Mutations in an antibody Fv designed against a Klebsiella pneumoniae LysR family regulator

The surface covered by this antibody Fv combined several helices with an arginine-rich loop, placing charged and nonpolar side chains close together. It belonged to a LysR family transcriptional regulator from Klebsiella pneumoniae. All structures and binding outcomes described here were predicted computationally, not measured.

Target sequence: MQMNLFENIKIFIEIVDAGSFAQAAENLQIHRPAVTKALQQLEQESGVRLLQRTTRRLYLTPEGEEFLSSQQTVALPGRRTAGVVRAGPADPRSAAR

Starting Fv: VH: EVKLEESGGGLVQPGGSMKLSCVASGFTFSAAIMNWVRQSPEKGLDWVAEIQLDLDELVTHYAESVKGRFTISRDDSKNSVYLQMNNLRPEDTGIYYCTPEINKRMYWGQGTLVTVSA VL: DVVMTQTPLSLPVSLGDQASISCRSSQSVPSSNGIIYLHWFLQKPGQSPKLLIYKGSKLDSGVPERFSGSGSGTDFTLKISRVEAEDLGVYFCSQDSPYSTTFGGGTKLEIK

Predicted complex (target, then binder):
């Protein structure tokens, strides 16, 4: 149940770069369920949807764009997000990330 | 190293049916988004359909111009993608390419010619 | 659907010239995480299209460094710094929207 937050963010970045769950799993050499689980855990913990899944291709939601931007700052040497992705959604839990 | 062989094209009358096939190799087939794209002098390049395996479900999308007439399918055990074309019209005439997308890179086969003419 | 308009339709050049091909979209081409969903292909005479540039500016494997892609939003450019005979053919741009993939009408690069 405990997942490394850093590892989940790394997997999420690969999903975006590869453009599909299946290709991200292939590129990272992990099983597809692990890729799906990583995204689900990030969305559950942040309280927001990070990817638009109803379109034919993967696109970031506005919240996903903000999340990834702040995490790229942390993921680079000498940077910190300390941060929380803040979204203005209808769901009160979105502020918890 | 990506290899694609389209087949099944030919001459067909309006209202007829035809099934195209594409055999692929040189990449992990189940991880790719498989597409059909057609090319004609009149319309240029025209995306037709896609199929991918998303969360263990087959997901398909179609260009509006072919919805209800064309069906894309895949058989991963044979590294193959298919396009069943029904109720063909003269404007469906063109070279049909099998075009896998791998890491947002789109590859093209040599194509198979479909001619719809009375 | 997003309409992709390429200019010029025909671009006559001498070998060694710089060439510049424009692709303009009717709507902003989507991006995510700085990745632009715009691609360039070359179709040489008698051949199928082949990928040159993906994600807006990244060269496909084996594509010479004389090719470059740039632009964002609705305006995109492919440049060839010194045209060689192997570069002749028809260049296409394409974009991926959430609902469809659309292609430009093509630009024929040909000898003067």
């Amino acid at each position: 149940m405990q997942m490394n937050l850093f590892e989940n963010i790394k997997i999420f970045i690969e999903i975006v770069d590869a453009g599909s769950f299946a290709q991200a799993a292939e590129n990272l050499q992990i099983h597809r369920p692990a890729v799906t689980k990583a995204l689900q855990q990030l969305e559950q913990e942040s309280g927001v949807r990070l990817l638009q899944r109803t379109t034919r291709r993967l696109y970031l939601t506005p919240e996903g764009e903000e999340f990834l931007s702040s995490q790229q700052t942390v993921a680079l040497p000498g940077r910190r997000t300390a941060g929380v992705v803040r979204a203005g959604p209808a769901d009160p839990r979105s502020a918890a990330r | 190293e990506v290899k694609l062989e389209e087949s099944g094209g030919g001459l067909v009358q309006p209202g007829g049916s035809m099934k195209l096939s594409c055999v692929a190799s040189g990449f992990t087939f189940s991880a790719a988004i498989m597409n059909w794209v057609r090319q004609s002098p009149e319309k240029g390049l025209d995306w037709v359909a896609e199929i991918q395996l998303d969360l263990d479900e087959l997901v398909t999308h179609y260009a509006e111009s072919v919805k209800g007439r064309f069906t894309i399918s895949r058989d991963d055990s044979k590294n193959s993608v298919y396009l069943q074309m029904n109720n063909l019209r003269p404007e469906d005439t063109g070279i049909y390419y099998c075009t896998p997308e791998i890491n947002k890179r789109m590859y093209w086969g040599q194509g198979t010619l479909v001619t719809v003419s009375a | 659907d997003v309409v992709m308009t390429q200019t010029p339709l025909s671009l006559p050049v001498s070998l060694g010239d710089q060439a510049s091909i424009s692709c303009r979209s009717s709507q902003s081409v989507p991006s995510s995480n700085g990745i632009i969903y715009l691609h360039w292909f070359l179709q040489k005479p008698g051949q199928s299209p082949k990928l040159l540039i993906y994600k807006g500016s990244k060269l496909d494997s084996g594509v010479p460094e004389r090719f470059s892609g740039s632009g964002s939003g609705t305006d995109f450019t492919l440049k060839i710094s010194r045209v060689e005979a192997e570069d002749l053919g028809v260049y296409f741009c394409s974009q991926d929207s959430p609902y469809s993939t659309t292609f430009g009408g093509g630009t024929k690069l040909e000898i003067k």

Heavy- and light-chain residues carry the prefixes H: and L:, and target residues have none; numbering is sequential along each chain. Each step was compared with the template, the best design up to that point.

The first step, H:I102Y/L:P30L, replaced H:Ile102, which grazed Gln23, and L:Pro30, which rested against Tyr59. The calculation disfavored the pair. H:Tyr102 met Gln23 and hydrogen-bonded to Glu26, but L:Leu30 made no lasting contact, and H:Asn103 lost its bond to Asn27. The tyrosine may have gained its contacts at its neighbor's expense.

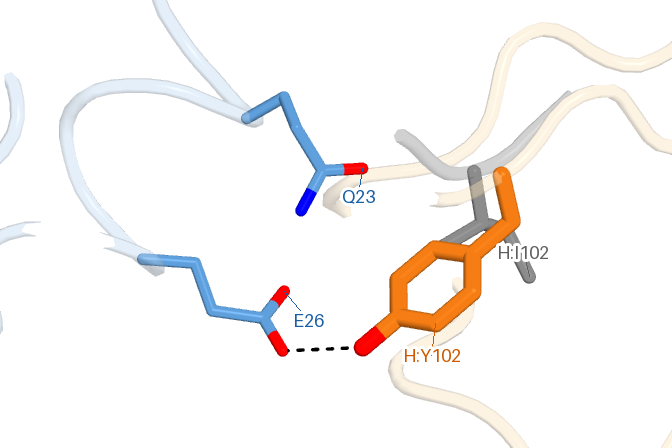
H:I102Y with Gln23 and Glu26; in close-ups, old side chains are gray, new ones orange and target residues blue. Each close-up shows one of several predicted models, with close polar atoms joined by dashes; some don't hold up in repeat predictions, and the text doesn't count them.

H:S30D altered a CDR-H1 serine that hydrogen-bonded to Arg32 through both backbone and side chain. It was predicted to be tolerated, without gain. The aspartate formed a salt bridge with Arg32, apparently an even exchange.

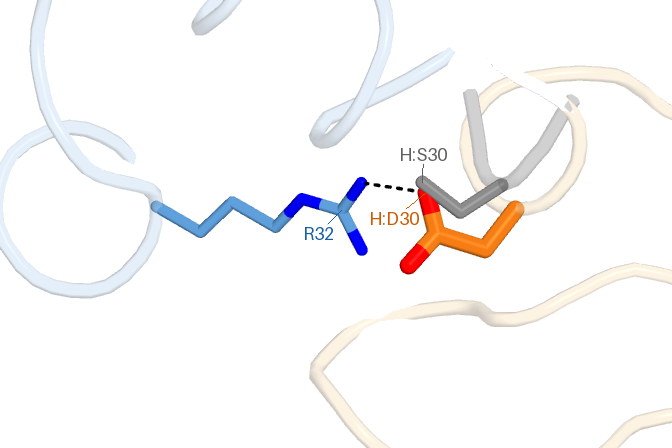
H:S30D with Arg32.

H:S30Q put a longer, neutral side chain in place of the same Arg32-bound serine. The modelled interface was about as good as before. H:Gln30 only brushed Ala22, suggesting that the bonds to Arg32 contributed little.

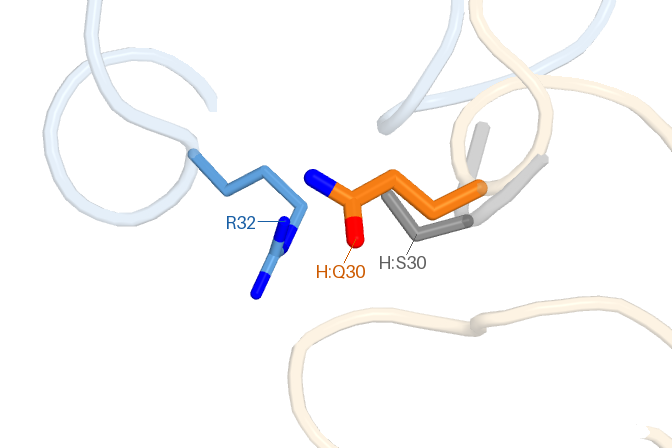
H:S30Q with Arg32.

H:K104F/L:P30E changed the CDR-H3 lysine lying against Ala18 and Gly19, along with the proline beside Tyr59. The modelled interface deteriorated. H:Phe104 kept the lysine's contacts, whereas L:Glu30 left Tyr59, and nearby L:Ser32 shifted from Leu60 to Glu65. A disturbed CDR-L1 was a plausible cause, although the phenylalanine could not be cleared.

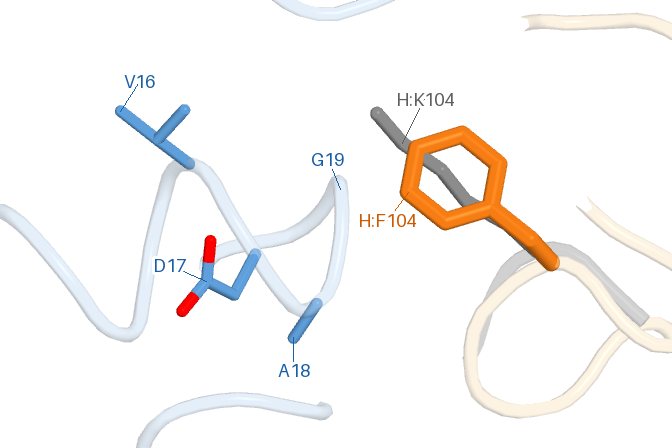
H:K104F with Val16, Asp17, Ala18 and Gly19.

L:Y37G/L:K55I removed a tyrosine that touched Tyr59 and bonded to the Leu58 backbone, and a lysine bonded to the Asp17 backbone. The calculation was indifferent, and the template stood. Neither replacement engaged the target, though L:Ile35 reached Val16. The contacts did not clearly explain why the losses cost so little.

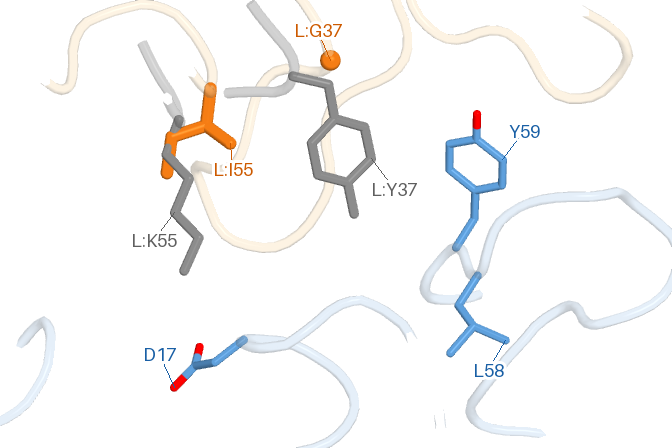
L:Y37G/L:K55I with Asp17, Leu58 and Tyr59.

H:K104M changed only the lysine over Ala18 and Gly19. This mutation was favored by the calculation and entered the template. Methionine retained the Gly19 contact, and L:Ile35 met Val16. A flexible, uncharged chain probably suited this small nonpolar patch better, since it avoided the cost of shielding a charge from water.

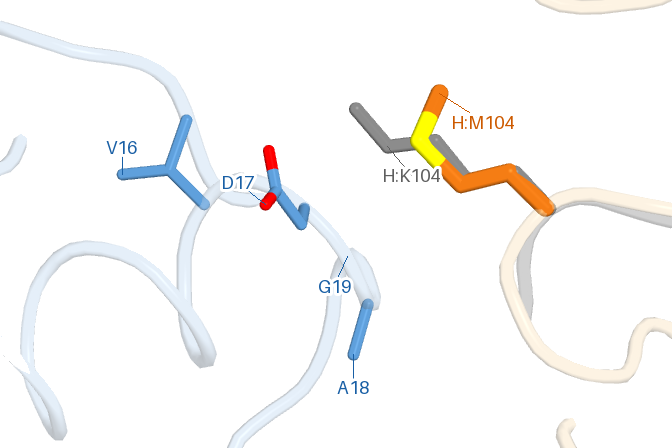
H:K104M with Val16, Asp17, Ala18 and Gly19.

H:E101R reversed the charge of a CDR-H3 glutamate that formed a salt bridge with Arg57. It was predicted to be damaging. The new arginine lay against Arg57 and close to Arg56, and the likely repulsion was not offset by a new salt bridge from L:Asp96 to Arg57.

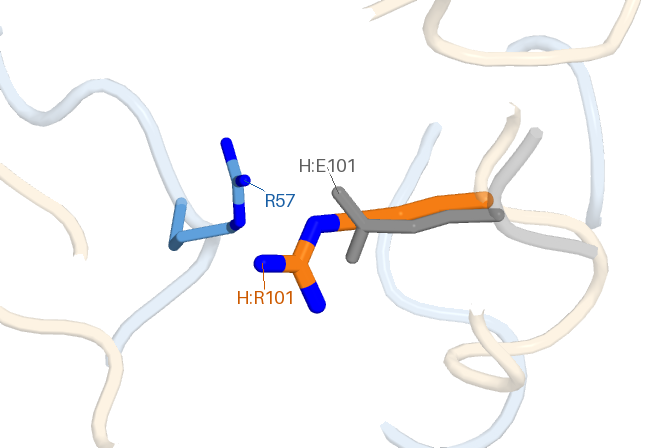
H:E101R with Arg57.

In H:L53N, a CDR-H2 leucine in marginal contact with Ala22 and Arg32 became polar. The modelled interface neither improved nor deteriorated. Asparagine hydrogen-bonded to Arg32 through backbone and side chain, while L:Ile35 lost contact with Asp17. Bonds to Arg32 again seemed to be worth little.

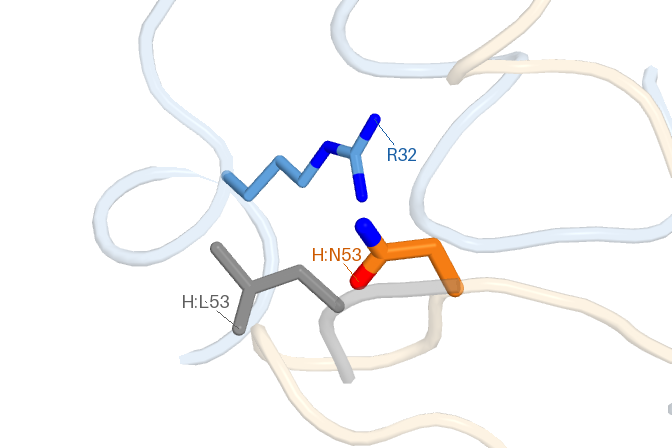
H:L53N with Arg32.

H:S30D/L:S97T combined the earlier mutation beside Arg32 with one at a CDR-L3 serine whose backbone bonded to Arg56. The pair was disfavored by the calculation. H:Asp30 formed its salt bridge and L:Thr97 kept the backbone bond, while H:Ala31 lost Glu26. Because H:S30D alone had been neutral in an earlier template, suspicion fell on the branched threonine, though its contacts showed no fault.

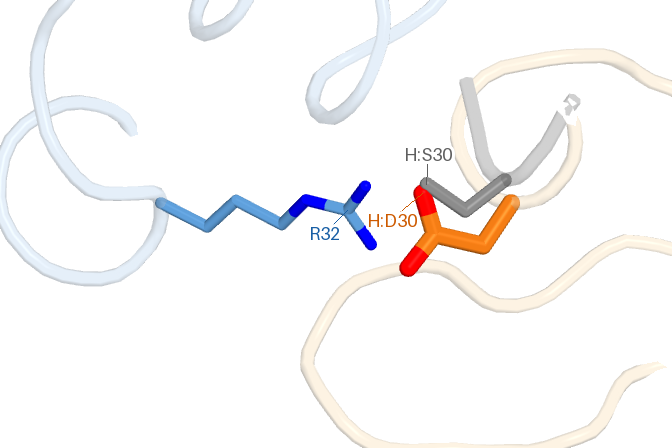
H:S30D with Arg32.

H:D56S replaced a CDR-H2 aspartate at the fringe of Arg32. The change was predicted to be tolerated but was not carried forward. Serine made no persistent contact, so this position probably mattered little.

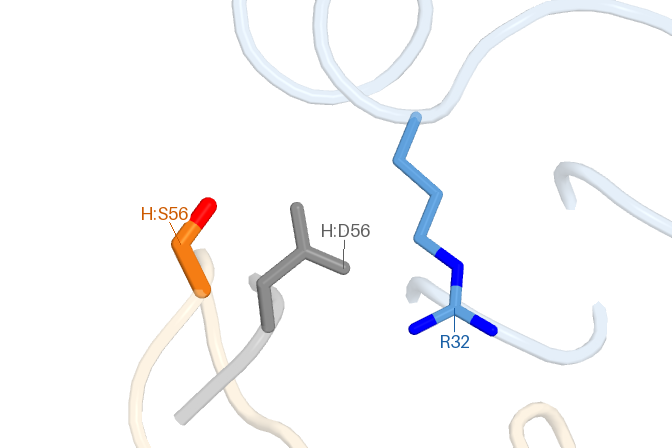
H:D56S with Arg32.

L:N33Y/L:I35L changed two CDR-L1 residues. L:Asn33 had touched Leu68 and bonded through its backbone to Glu65, and L:Ile35 had lain against Val16 and Asp17. The modelled interface improved, and both mutations joined the template. L:Tyr33 lay along Leu68 and Ser69 and bonded to the Ser69 backbone, while L:Leu35 nestled among Val16, Leu58 and Tyr59. Fuller coverage of this nonpolar surface probably accounted for the gain, which could not be assigned to either mutation alone.

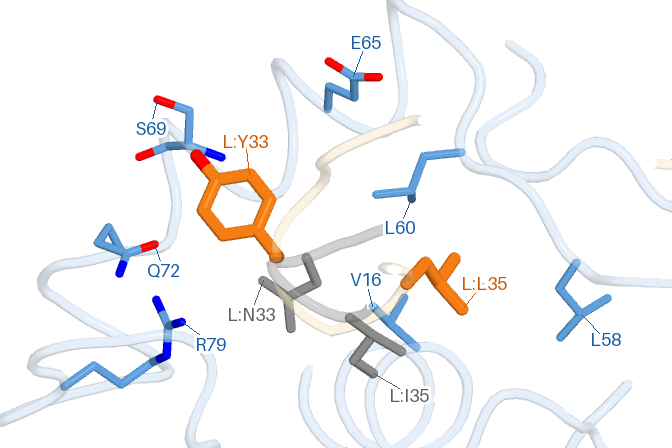
L:N33Y/L:I35L with Val16, Leu58, Leu60, Glu65, Ser69 and Gln72.

H:L53V/L:G34S replaced a leucine whose backbone now bonded to Arg32 and a glycine with no regular target contact. This step was predicted to be advantageous and supplied the new template. H:Val53 only skimmed Ala22 and Arg32, but L:Ser34 settled against Val16 and Asp17 and hydrogen-bonded to the latter. The serine was the likelier source of the gain, although it was not tested alone.

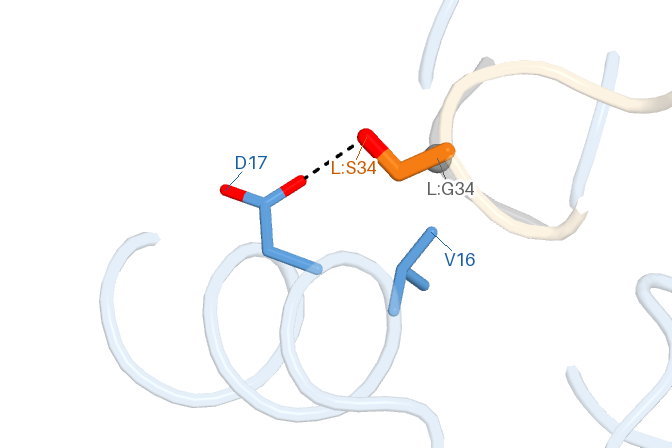
L:G34S with Val16 and Asp17.

L:P30A/L:K55V altered the proline against Tyr59 and the lysine bonded to the Asp17 backbone. The calculation disfavored the result. Alanine scarcely reached Tyr59, and valine made no stable contact. L:Ser32 and L:Tyr33 lost their bonds to Glu65, and the latter also left Leu60. Since an earlier pair had dispensed with L:Lys55 without penalty, the rigid proline may have been what held CDR-L1 in position.

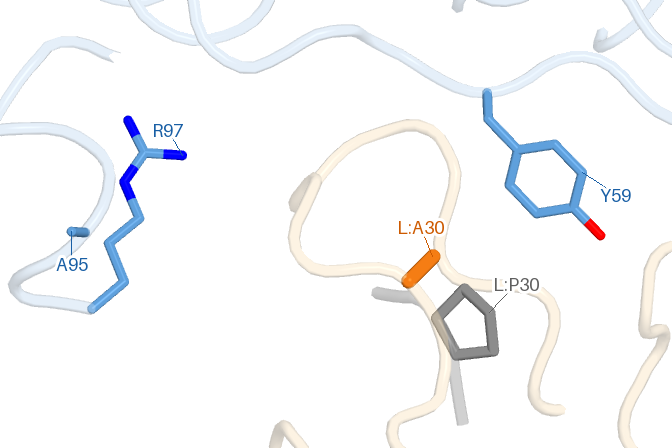
L:P30A with Tyr59.

L:Y33N/L:L35I restored the original residues at these positions. L:Tyr33 had by then spanned Leu60, Glu65, Leu68, Ser69 and Gln72, and L:Leu35 touched Val16, Leu58 and Tyr59. With the reversion, the modelled interface deteriorated. Asparagine merely grazed Gln72, isoleucine met Val16 and Leu60, and L:Ser34 lost its hold on Val16 and Asp17. The tyrosine and leucine thus appeared to support the serine between them as well as covering the target.

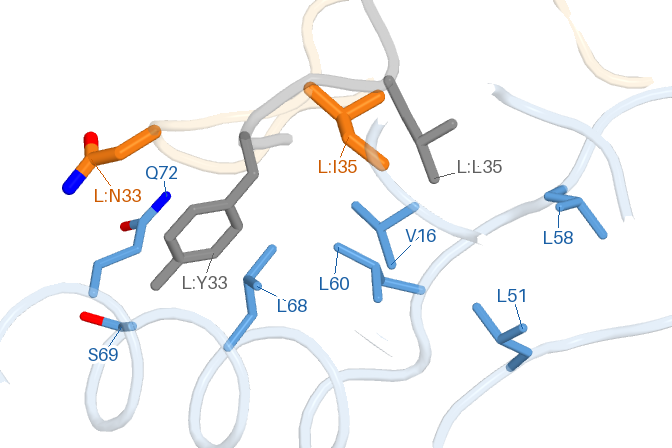
L:Y33N/L:L35I with Val16, Leu58, Leu60, Leu68, Ser69 and Gln72.

H:S30Y/L:S31N replaced the serine bonded to Arg32 and a CDR-L1 serine that had no consistent contact. The combination was predicted to be damaging. H:Tyr30 bonded to Glu26 instead, H:Asp54 gained a salt bridge with Arg53, and L:Asn31 lightly touched Glu65. However, L:Tyr33 lost Leu60 and its bonds to the Glu65 and Ser69 backbone. As H:Ser30 had accepted other replacements, disruption of CDR-L1 seemed the likelier cause, though the bulky H:Tyr30 may have contributed.

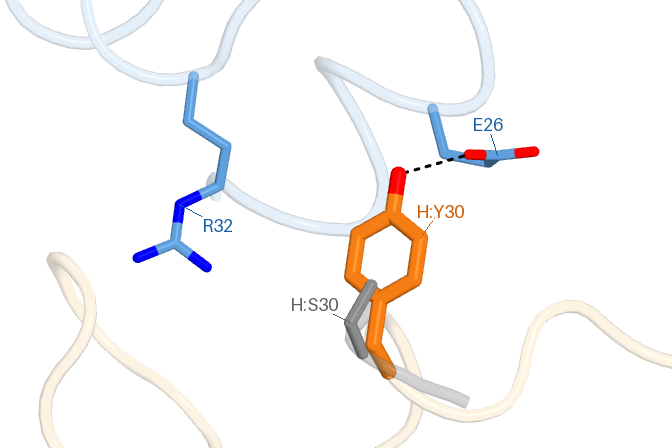
H:S30Y with Glu26 and Arg32.

The best design overall carried H:L53V/H:K104M/L:N33Y/L:G34S/L:I35L. The calculation favored it over the starting Fv by a large margin, and its interface was predicted with confidence.

Final Fv: VH: EVKLEESGGGLVQPGGSMKLSCVASGFTFSAAIMNWVRQSPEKGLDWVAEIQVDLDELVTHYAESVKGRFTISRDDSKNSVYLQMNNLRPEDTGIYYCTPEINMRMYWGQGTLVTVSA VL: DVVMTQTPLSLPVSLGDQASISCRSSQSVPSSYSLIYLHWFLQKPGQSPKLLIYKGSKLDSGVPERFSGSGSGTDFTLKISRVEAEDLGVYFCSQDSPYSTTFGGGTKLEIK

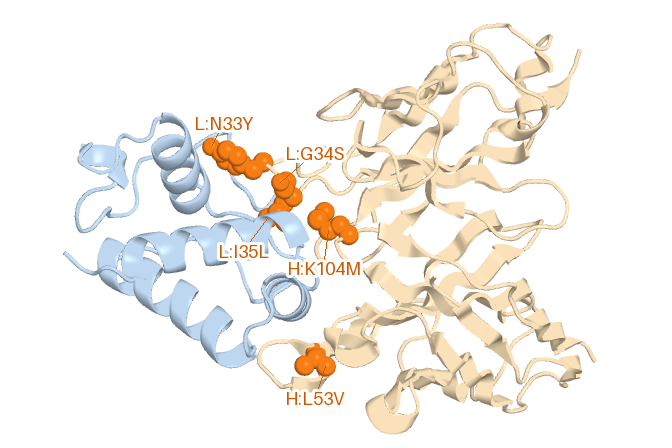
The final complex, with the target pale blue, the binder pale orange and side chains that differ from the start as orange spheres.

Taken together, the predictions favored a CDR-L1 fitted closely to the target's nonpolar surface. This meant an aromatic, hydrogen-bonding L:Tyr33 along Leu60 and the helix from Glu65 to Gln72, a small polar L:Ser34 at Asp17, and an aliphatic L:Leu35 among Val16, Leu58 and Tyr59. Over Ala18 and Gly19, uncharged H:Met104 was preferred to lysine. The Arg56–Arg57 loop was met by acidic H:Glu50, H:Glu101 and L:Asp96 and by the CDR-L3 backbone, although among these acids only H:Glu101 was varied.

The predictions argued against a positive charge at H:101. Less conclusively, because the mutations came in pairs, they also argued against replacing L:Pro30 or enlarging L:Ser31, L:Ser97 or H:Ile102. New polar contacts with Arg32 offered no predicted advantage. The favored binder kept acidic side chains facing the arginine loop, placed uncharged ones over the nonpolar patches, and left the shape of CDR-L1 undisturbed.